A phenylalanine stands out from one helix of this target, a PqqD family protein from Bacillota. It lies in a hydrophobic patch bordered by acidic side chains and a short strand, and this was the site addressed by a 125-residue nanobody.

Target sequence: MKKYKKCLGASLFKHEADFVIIKGREVFKINEVGARIFELCNSNHDEEDIIAKLSNFYNTTDTSIESEIKAFIHELEKLNVIRKVG

Starting nanobody: QVQLVESGGGSVQAGGSLRLSCAASGSISSIYTMGWFRQAPGKEREGVAALSTTSGTAYYADSVKGRFTVSLDNAKNTVYLQMNSLKPEDTALYYCAAAEGLVFSPFEESEFDYWGQGTQVTVSA

Here is the predicted structure of the unmutated complex.
């Protein structure tokens, strides 16, 4: 599967308890799990890699989190803050 | 501040249909997710459906998939919940909710910032 990277100009910031992705003038608030997904989009991980890493980090085999991760990656891609490479 | 006003609730026989509306007003430019939750008497509030206002991605709880459809009218800043093939177990107070950001867990209440007052749906056997 193709790997993901952050789009040019898209960056993650933490301010107090909030995480935000900023791209140009667009600001997208996200939670901590979403922030971890965005950070893993660094050209080294495909979707299955991201699912495996988060499942390991949270010590879970819950398949509902897998579907949430897939949907969130798709959302980030549709918003042009991440893209496939390779 | 964002205000959410639900409408369209009522009483219907099992197998019937209803369409709920949620009109959003105020500082809505940063609202990226709209959701529908419901609470039956004596139960915890649960997520039913959600919609990304930017991508159009829709999410459904397993219990309503194939029966309920969420949609958005951008011109009116209104999200709809079309409920078909209604069952008595769909009886609940239905709430509209909005989030100022992307949600990871679209049925997690804590990810939503604004809430409507709810509209009652009653489905008779």
């Amino acid at each position: 599967m193709k790997k993901y990277k952050k789009c040019l100009g898209a960056s993650l910031f933490k301010h107090e308890a909030d995480f935000v992705i900023i791209k140009g003038r667009e600001v997208f608030k996200i939670n901590e799990v979403g922030a971890r997904i965005f950070e893993l989009c660094n050209s080294n991980h495909d979707e299955e890699d991201i699912i495996a890493k988060l499942s390991n980090f949270y010590n879970t085999t819950d398949t509902s989190i897998e579907s949430e991760i897939k949907a969130f990656i798709h959302e980030l891609e549709k918003l042009n803050v991440i893209r496939k490479v390779g | 501040q964002v205000q959410l006003v639900e409408s369209g609730g009522g009483s219907v026989q099992a197998g019937g249909s209803l369409r709920l509306s949620c009109a959003a007003s105020g500082s809505i430019s940063s609202i990226y997710t709209m959701g529908w939750f419901r609470q039956a008497p004596g139960k915890e509030r649960e997520g039913v459906a959600a919609l990304s206002t930017t991508s159009g991605t829709a999410y459904y709880a397993d219990s309503v998939k194939g029966r309920f459809t969420v949609s958005l009218d951008n011109a009116k800043n209104t999200v709809y919940l079309q409920m078909n093939s209604l069952k008595p177990e769909d009886t609940a107070l239905y709430y509209c909710a909005a989030a100022e950001g992307l949600v990871f867990s679209p049925f997690e209440e804590s990810e939503f910032d604004y809430w409507g007052q709810g509209t009652q749906v009653t489905v008779s056997a």

Residues are numbered sequentially along each chain, not by an antibody scheme. All structures and changes in binding described here came from computer prediction, and none was measured at the bench.

That phenylalanine is the target's Phe72. In the starting model, Leu102 and Phe104 from the nanobody's CDR3 loop both lay against it, while CDR2 met the target around Glu75 and CDR1 reached the strand at Phe28. Each trial made one mutation in the baseline, meaning the best design so far, and was judged against it.

## Trial 1: Gly101

Changing glycine 101 to glutamine, in CDR3, made the modelled interaction stronger. Glycine had only grazed the target's Lys29, whereas glutamine had a side chain to lay against it, which probably explains the gain. Elsewhere, the binder's Ser55 picked up the target's Leu79, and its Leu102 lost contact with Phe72. This design became the baseline.

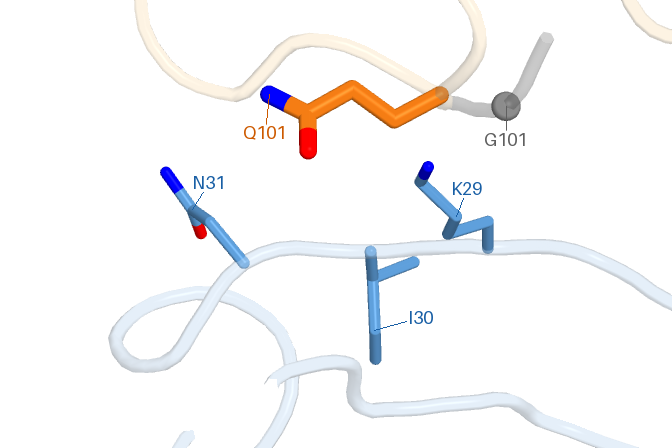
Glycine 101 to glutamine, with the old side chain in gray, the new one in orange, and the target's Lys29, Ile30 and Asn31 in blue. In every panel, a dashed line is a polar contact in that particular model; the text goes by what most predictions agree on, which may be fewer bonds.

## Trial 2: Ser105

Serine 105 to glycine, also in CDR3, was predicted to be very harmful. The serine had hydrogen-bonded to the target's Glu68, and glycine kept no stable contact. The binder also lost hydrogen bonds from Tyr32 to the target's Val27 backbone and from Thr57 to Glu75, and its Asp62 came near the target's own Asp62, pairing like charges. Removing one hydroxyl seems to have shifted the whole fit.

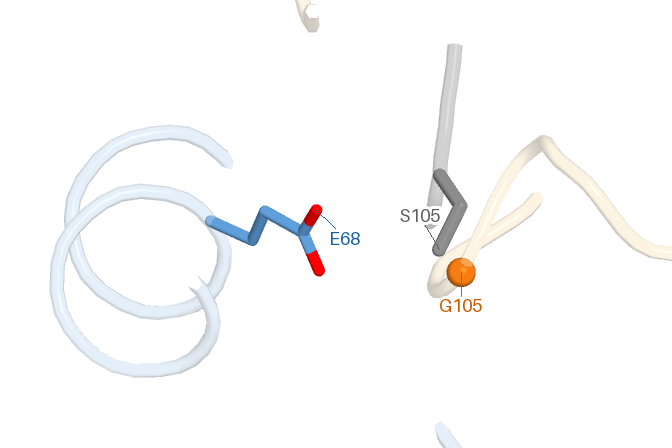
Serine 105 to glycine, shown with the target's Glu68.

## Trial 3: Glu111

With glutamate 111 changed to arginine, the nanobody was expected to be a much weaker binder. This CDR3 glutamate only brushed the target's Asn31 in the baseline, yet the variant could not be docked with confidence. So slight a contact does not explain so large an effect.

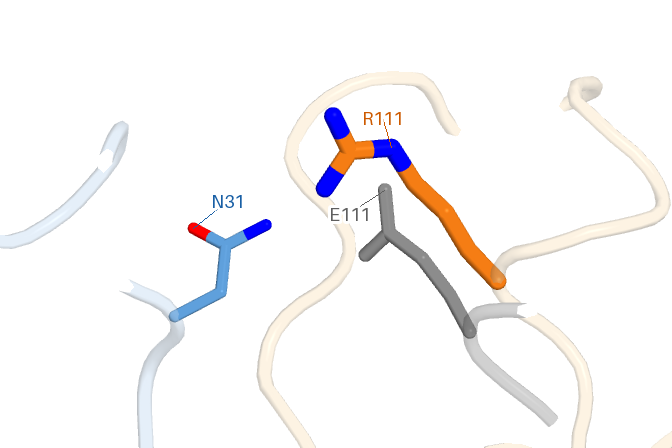
Glutamate 111 to arginine, beside the target's Asn31.

## Trial 4: Thr54

The calculation strongly disfavored threonine 54 to aspartate, in CDR2. Threonine had sat just within reach of the target's Glu75 and Leu79, and the variant had no reliable binding pose. A carboxylate would plausibly be unwelcome between another acid and a hydrophobic side chain.

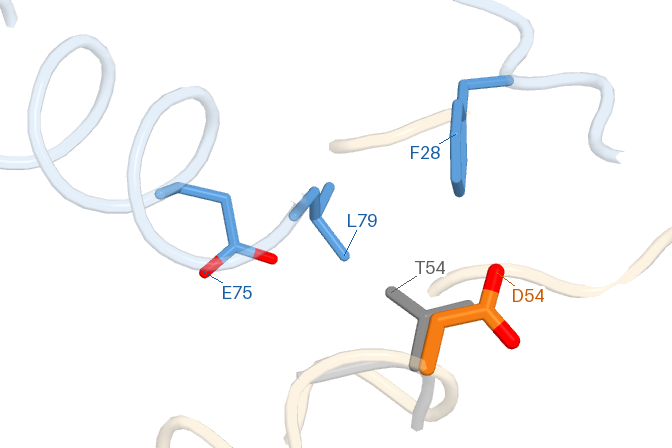
Threonine 54 to aspartate, with the target's Phe28, Glu75 and Leu79.

## Trial 5: Glu111

Predicted binding was much weaker after mutating glutamate 111 to tyrosine. The ring rested against the target's Asn31, which glutamate had hardly reached, but CDR2 contacts were rearranged: the binder's Tyr59 gained a hydrogen bond to Glu75 and its Thr57 lost one. Since arginine also fared badly, glutamate's charge or smaller size may help position CDR3. More contact at the mutated residue need not improve a design.

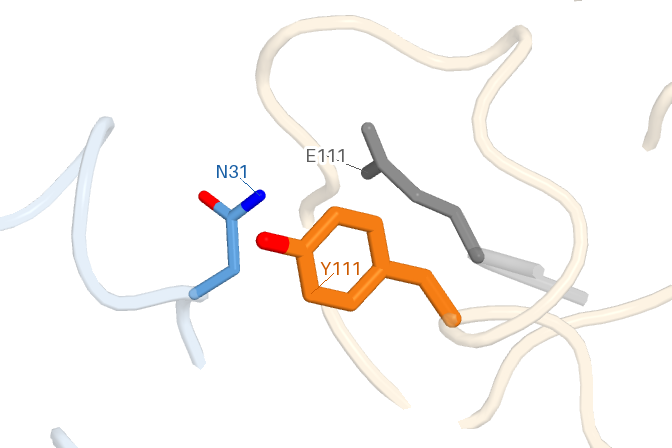
Glutamate 111 to tyrosine, next to the target's Asn31.

## Trial 6: Ser105

Serine 105 to arginine weakened the modelled interaction, though less severely than glycine had. In place of serine's hydrogen bond to the target's Glu68, arginine lay along that residue and formed salt bridges with it and with the target's Asp62. These attractive-looking contacts do not account for the result. Perhaps a short hydroxyl secures the loop better than a long, flexible side chain.

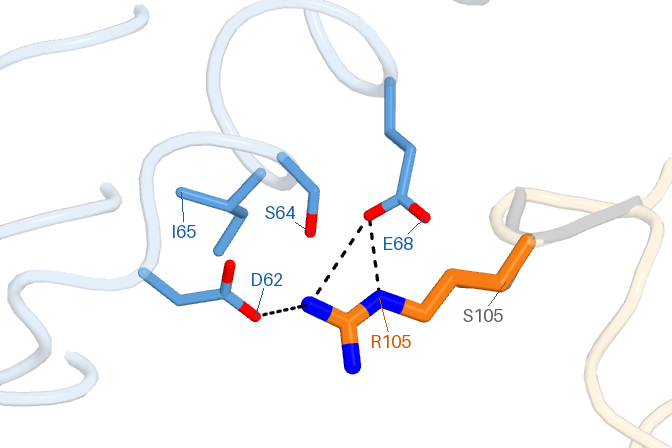
Serine 105 to arginine, with the target's Asp62, Ser64, Ile65 and Glu68.

## Trial 7: Tyr32

In CDR1, tyrosine 32 to glutamate gave what was expected to be a far weaker binder. Tyrosine had hydrogen-bonded to the backbone of the target's Val27 and leaned on Phe28 and Lys29. With glutamate, the placement of the nanobody became uncertain. A shorter, acidic side chain may be unable to reach the strand and donate a hydrogen bond to it.

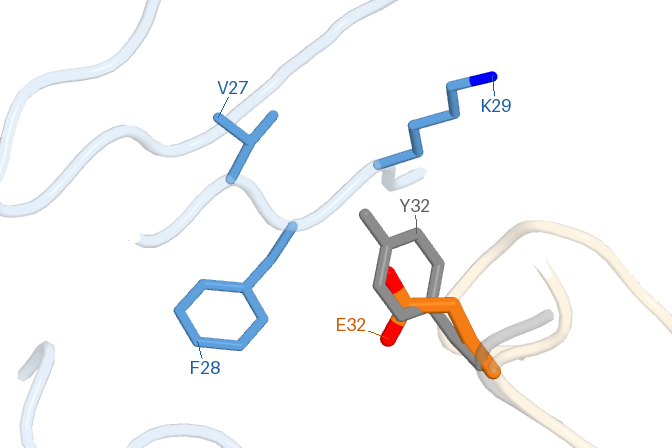
Tyrosine 32 to glutamate, opposite the target's Val27, Phe28 and Lys29.

## Trial 8: Leu102

Replacing leucine 102 with glutamate was strongly disfavored by the calculation. This CDR3 leucine had nestled among the target's Phe28, Ile30 and Leu79 while its backbone hydrogen-bonded to that of Lys29. No trustworthy complex emerged for the variant, probably because burying a charge among hydrophobic side chains is costly.

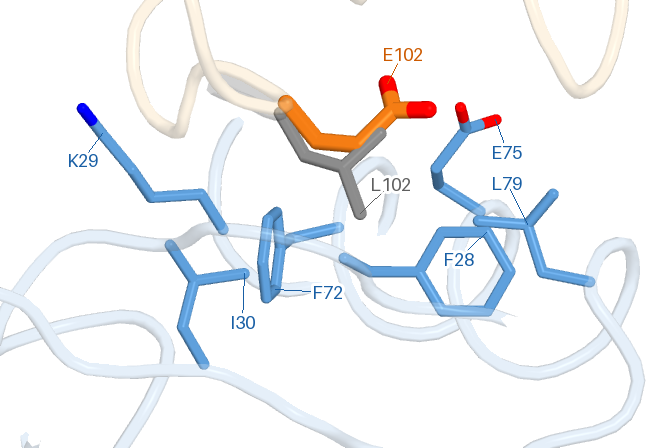
Leucine 102 to glutamate, laid onto the earlier design's pose, with the target's Phe28, Lys29, Ile30, Phe72, Glu75 and Leu79.

## Trial 9: Leu102

Leucine 102 to tyrosine also made predicted binding much weaker. Leucine's fit against the target's Phe28, Ile30 and Leu79 gave way to an unresolved pose. Tyrosine is uncharged, so charge cannot be the only concern here; its flat ring and polar tip may not suit a space that holds a branched aliphatic group.

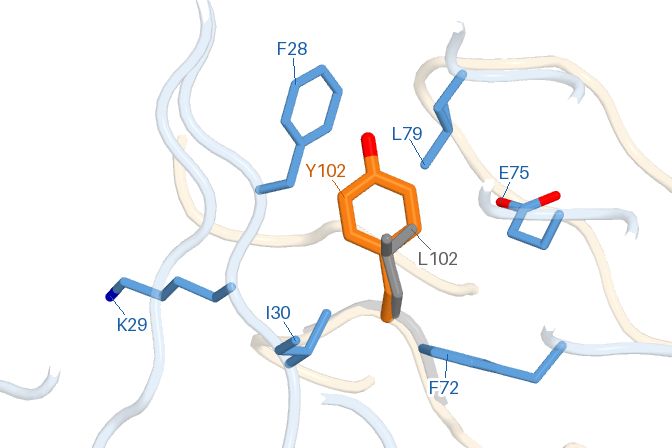
Leucine 102 to tyrosine, among the target's Phe28, Lys29, Ile30, Phe72, Glu75 and Leu79.

## Trial 10: Thr54

Threonine 54 to methionine was predicted to be harmless, but no real improvement. Where threonine had skimmed the target's Glu75 and Leu79, the longer methionine reached Phe28. The position evidently had room for a neutral side chain, though the extra contact brought no clear benefit. The baseline kept threonine.

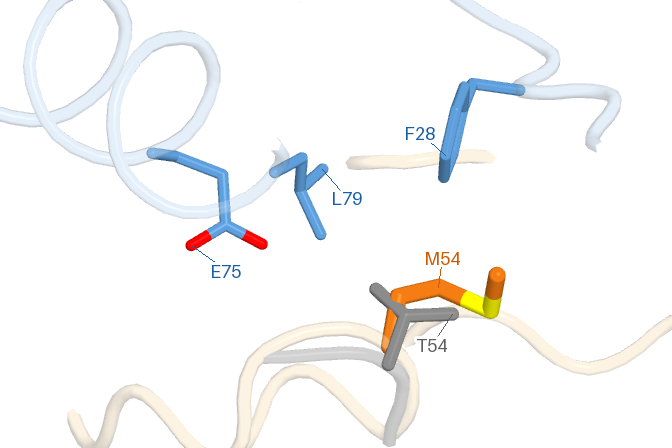
Threonine 54 to methionine, near the target's Phe28, Glu75 and Leu79.

## Trial 11: Leu102

The modelled interaction became far weaker on changing leucine 102 to tryptophan. Once again, the nanobody could not be placed with confidence. Taken with glutamate and tyrosine, this suggests that the pocket formed by the target's Phe28, Ile30 and Leu79 selects for shape as well as hydrophobicity. A bulky ring might also push the binder's backbone away from its hydrogen bond with Lys29.

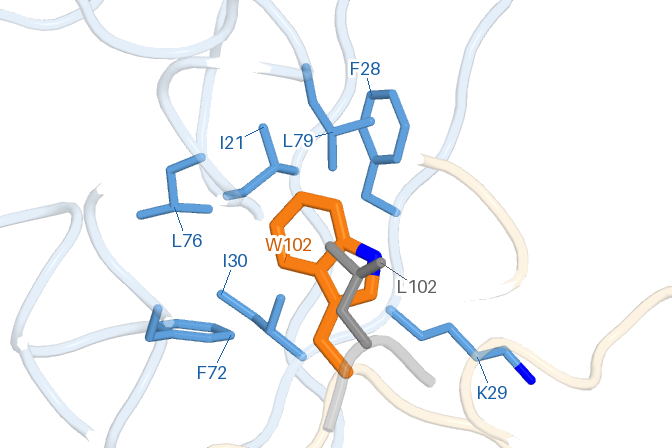
Leucine 102 to tryptophan, with nearby target residues including Phe28, Ile30, Phe72 and Leu79.

## Trial 12: Val103

Valine 103 to proline, in CDR3, was predicted to be helpful. Valine had made only glancing contact with the target's Phe72, while proline settled against Glu75. The binder's neighboring Phe104 gained the target's Asn31 and let go of Ile69. Proline restricts the backbone, so it may have held Leu102 and Phe104 in a shape suited to the site. It joined Gln101 in the new baseline.

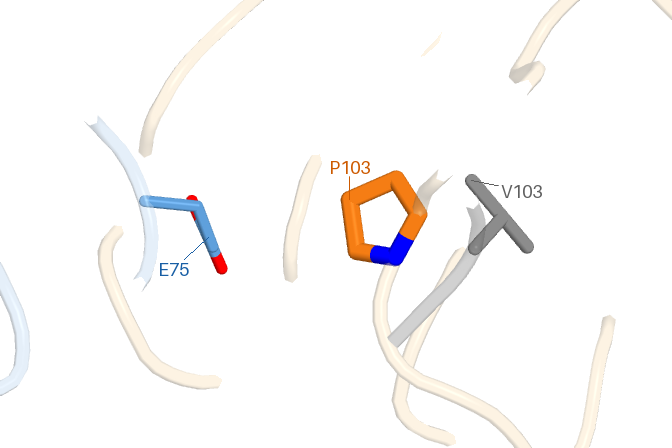
Valine 103 to proline, beside the target's Glu75.

## Trial 13: Thr54

Mutating threonine 54 to glycine left predicted binding about the same. In this baseline threonine rested on the target's Phe28, whereas glycine merely approached Leu79. The binder's Leu102 gained contact with Glu75, and its Phe104 lost Ile37. With both glycine and methionine tolerated, aspartate's charge looks the likeliest cause of its poor showing. Threonine stayed.

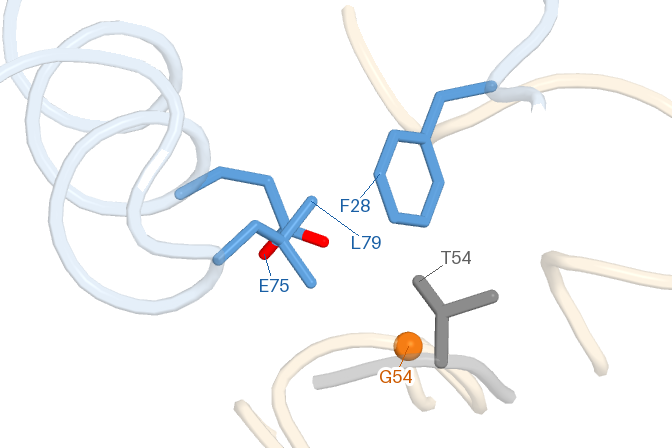
Threonine 54 to glycine, with the target's Phe28, Glu75 and Leu79.

## Trial 14: Ser52

The calculation disfavored serine 52 to threonine, in CDR2. Both residues hydrogen-bonded to the target's Glu75, and threonine also pressed against it. Meanwhile, the binder's Phe104 traded the target's Asn31 for Ile69. The added methyl group may have nudged the nanobody out of its preferred position, even though the hydrogen bond survived.

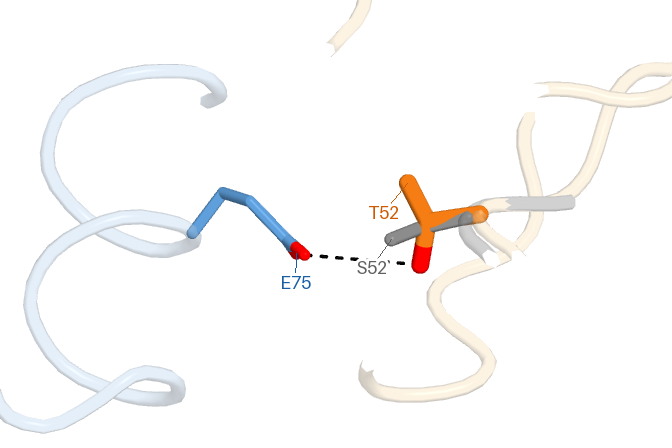
Serine 52 to threonine, facing the target's Glu75.

## Trial 15: Phe104

Phenylalanine 104 to leucine was expected to produce a much weaker binder. This CDR3 ring had spanned the target's Asn31, Val33, Ile37, Ile65, Glu68 and Phe72, of which leucine retained only Val33 and Phe72. Leucine is hydrophobic too, but apparently too small to fill the space between the helices.

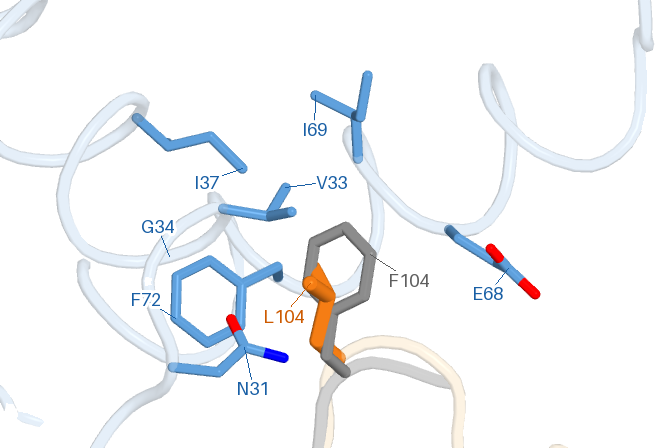
Phenylalanine 104 to leucine, with surrounding target residues including Val33, Ile37, Glu68 and Phe72.

## Trial 16: Ser52

Predicted binding was weaker with serine 52 changed to glycine. The hydrogen bond from this position to the target's Glu75 disappeared, leaving only a faint contact. The binder's Tyr59 formed its own bond to Glu75, and its Thr54 and Leu102 reached Leu79 and Phe72 respectively, but these did not compensate. Alongside the threonine result, this suggests a need for a hydroxyl with little bulk.

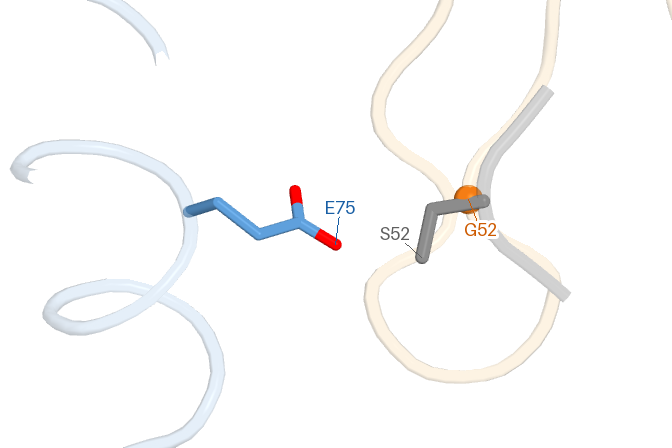
Serine 52 to glycine, shown with the target's Glu75.

## Trial 17: Tyr32

Tyrosine 32 to arginine strengthened the modelled interaction. Arginine kept the hydrogen bond to the backbone of the target's Val27 and the contact with Phe28, but dropped the contact with Lys29. The contacts alone do not explain the gain. Still, tyrosine and arginine are both long hydrogen-bond donors, unlike glutamate, and a charged donor may suit this backbone especially well. Arg32 was carried into the baseline.

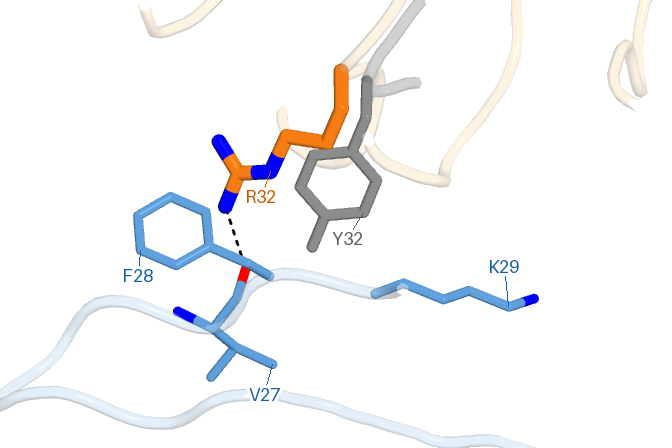
Tyrosine 32 to arginine, along the target's Val27, Phe28 and Lys29.

## Trial 18: Tyr59

Changing tyrosine 59 to asparagine, in CDR2, was predicted to be very harmful. Tyrosine had only lightly touched the target's Ala71 and Glu75, and asparagine made no lasting contact. The binder's Phe104 also shifted from the target's Ile65 to Ile69. These small changes hardly account for the large loss, although the ring may have supported the neighboring loops.

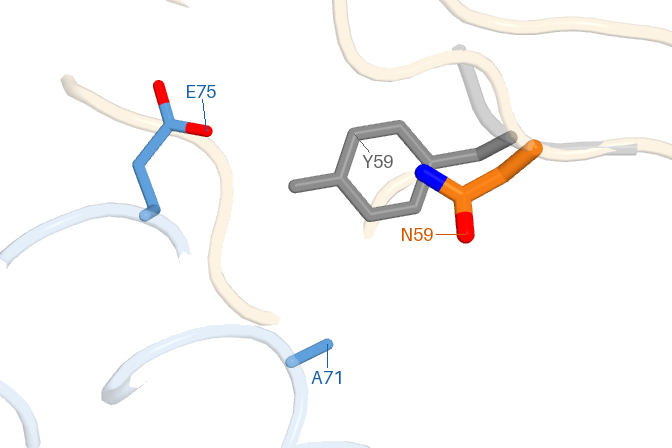
Tyrosine 59 to asparagine, near the target's Ala71 and Glu75.

## Trial 19: Gln101

With glutamine 101 mutated to tryptophan, the nanobody was expected to be a weaker binder. Tryptophan kept glutamine's contact with the target's Lys29 and added Ile30, so lost contact was not the cause. This position may suit a slender, polar side chain better than a bulky ring. Glutamine was retained.

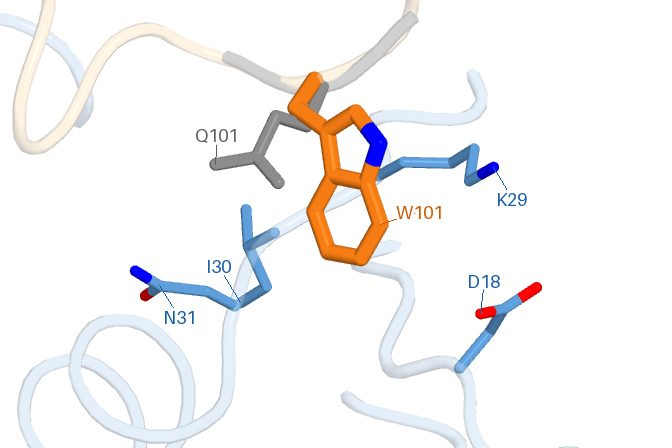
Glutamine 101 to tryptophan, with the target's Asp18, Lys29, Ile30 and Asn31.

## What the target wants

The best design came from trial 17 and combined glycine 101 to glutamine, valine 103 to proline and tyrosine 32 to arginine. Its interface was modelled with confidence, and its predicted binding was much stronger than that of the starting nanobody.

Final nanobody: QVQLVESGGGSVQAGGSLRLSCAASGSISSIRTMGWFRQAPGKEREGVAALSTTSGTAYYADSVKGRFTVSLDNAKNTVYLQMNSLKPEDTALYYCAAAEQLPFSPFEESEFDYWGQGTQVTVSA

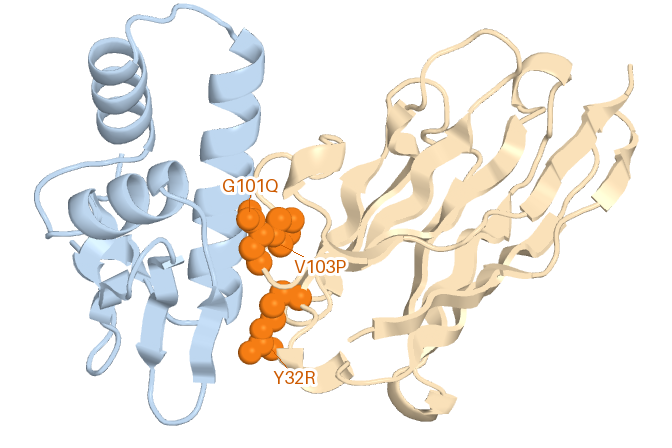
The final complex, with the target in pale blue, the binder in pale orange, and the side chains that differ from the start as orange spheres.

The predictions favor a hydrophobic core of closely matched shapes. The binder's Leu102 fits against the target's Phe28, Ile30 and Leu79, with its backbone bonded to Lys29, while Phe104 fills the space among Val33, Ile37, Ile65 and Phe72. Proline is preferred to valine between them.

Around that core, the calculations favor small hydroxyls facing the target's acids, with the binder's Ser52 at Glu75 and Ser105 at Glu68. Along the strand they favor a long donor, Arg32, for the target's Val27 backbone, and Gln101 beside Lys29. Binder position 54 tolerates neutral residues of quite different sizes, whereas Tyr59 and Glu111 are best kept despite their slight contacts.

The changes to avoid, on these predictions, are acids at binder positions 32, 54 and 102, aromatic rings at 102, tryptophan at 101, a smaller side chain at 104, and either removing or enlarging the serines at 52 and 105.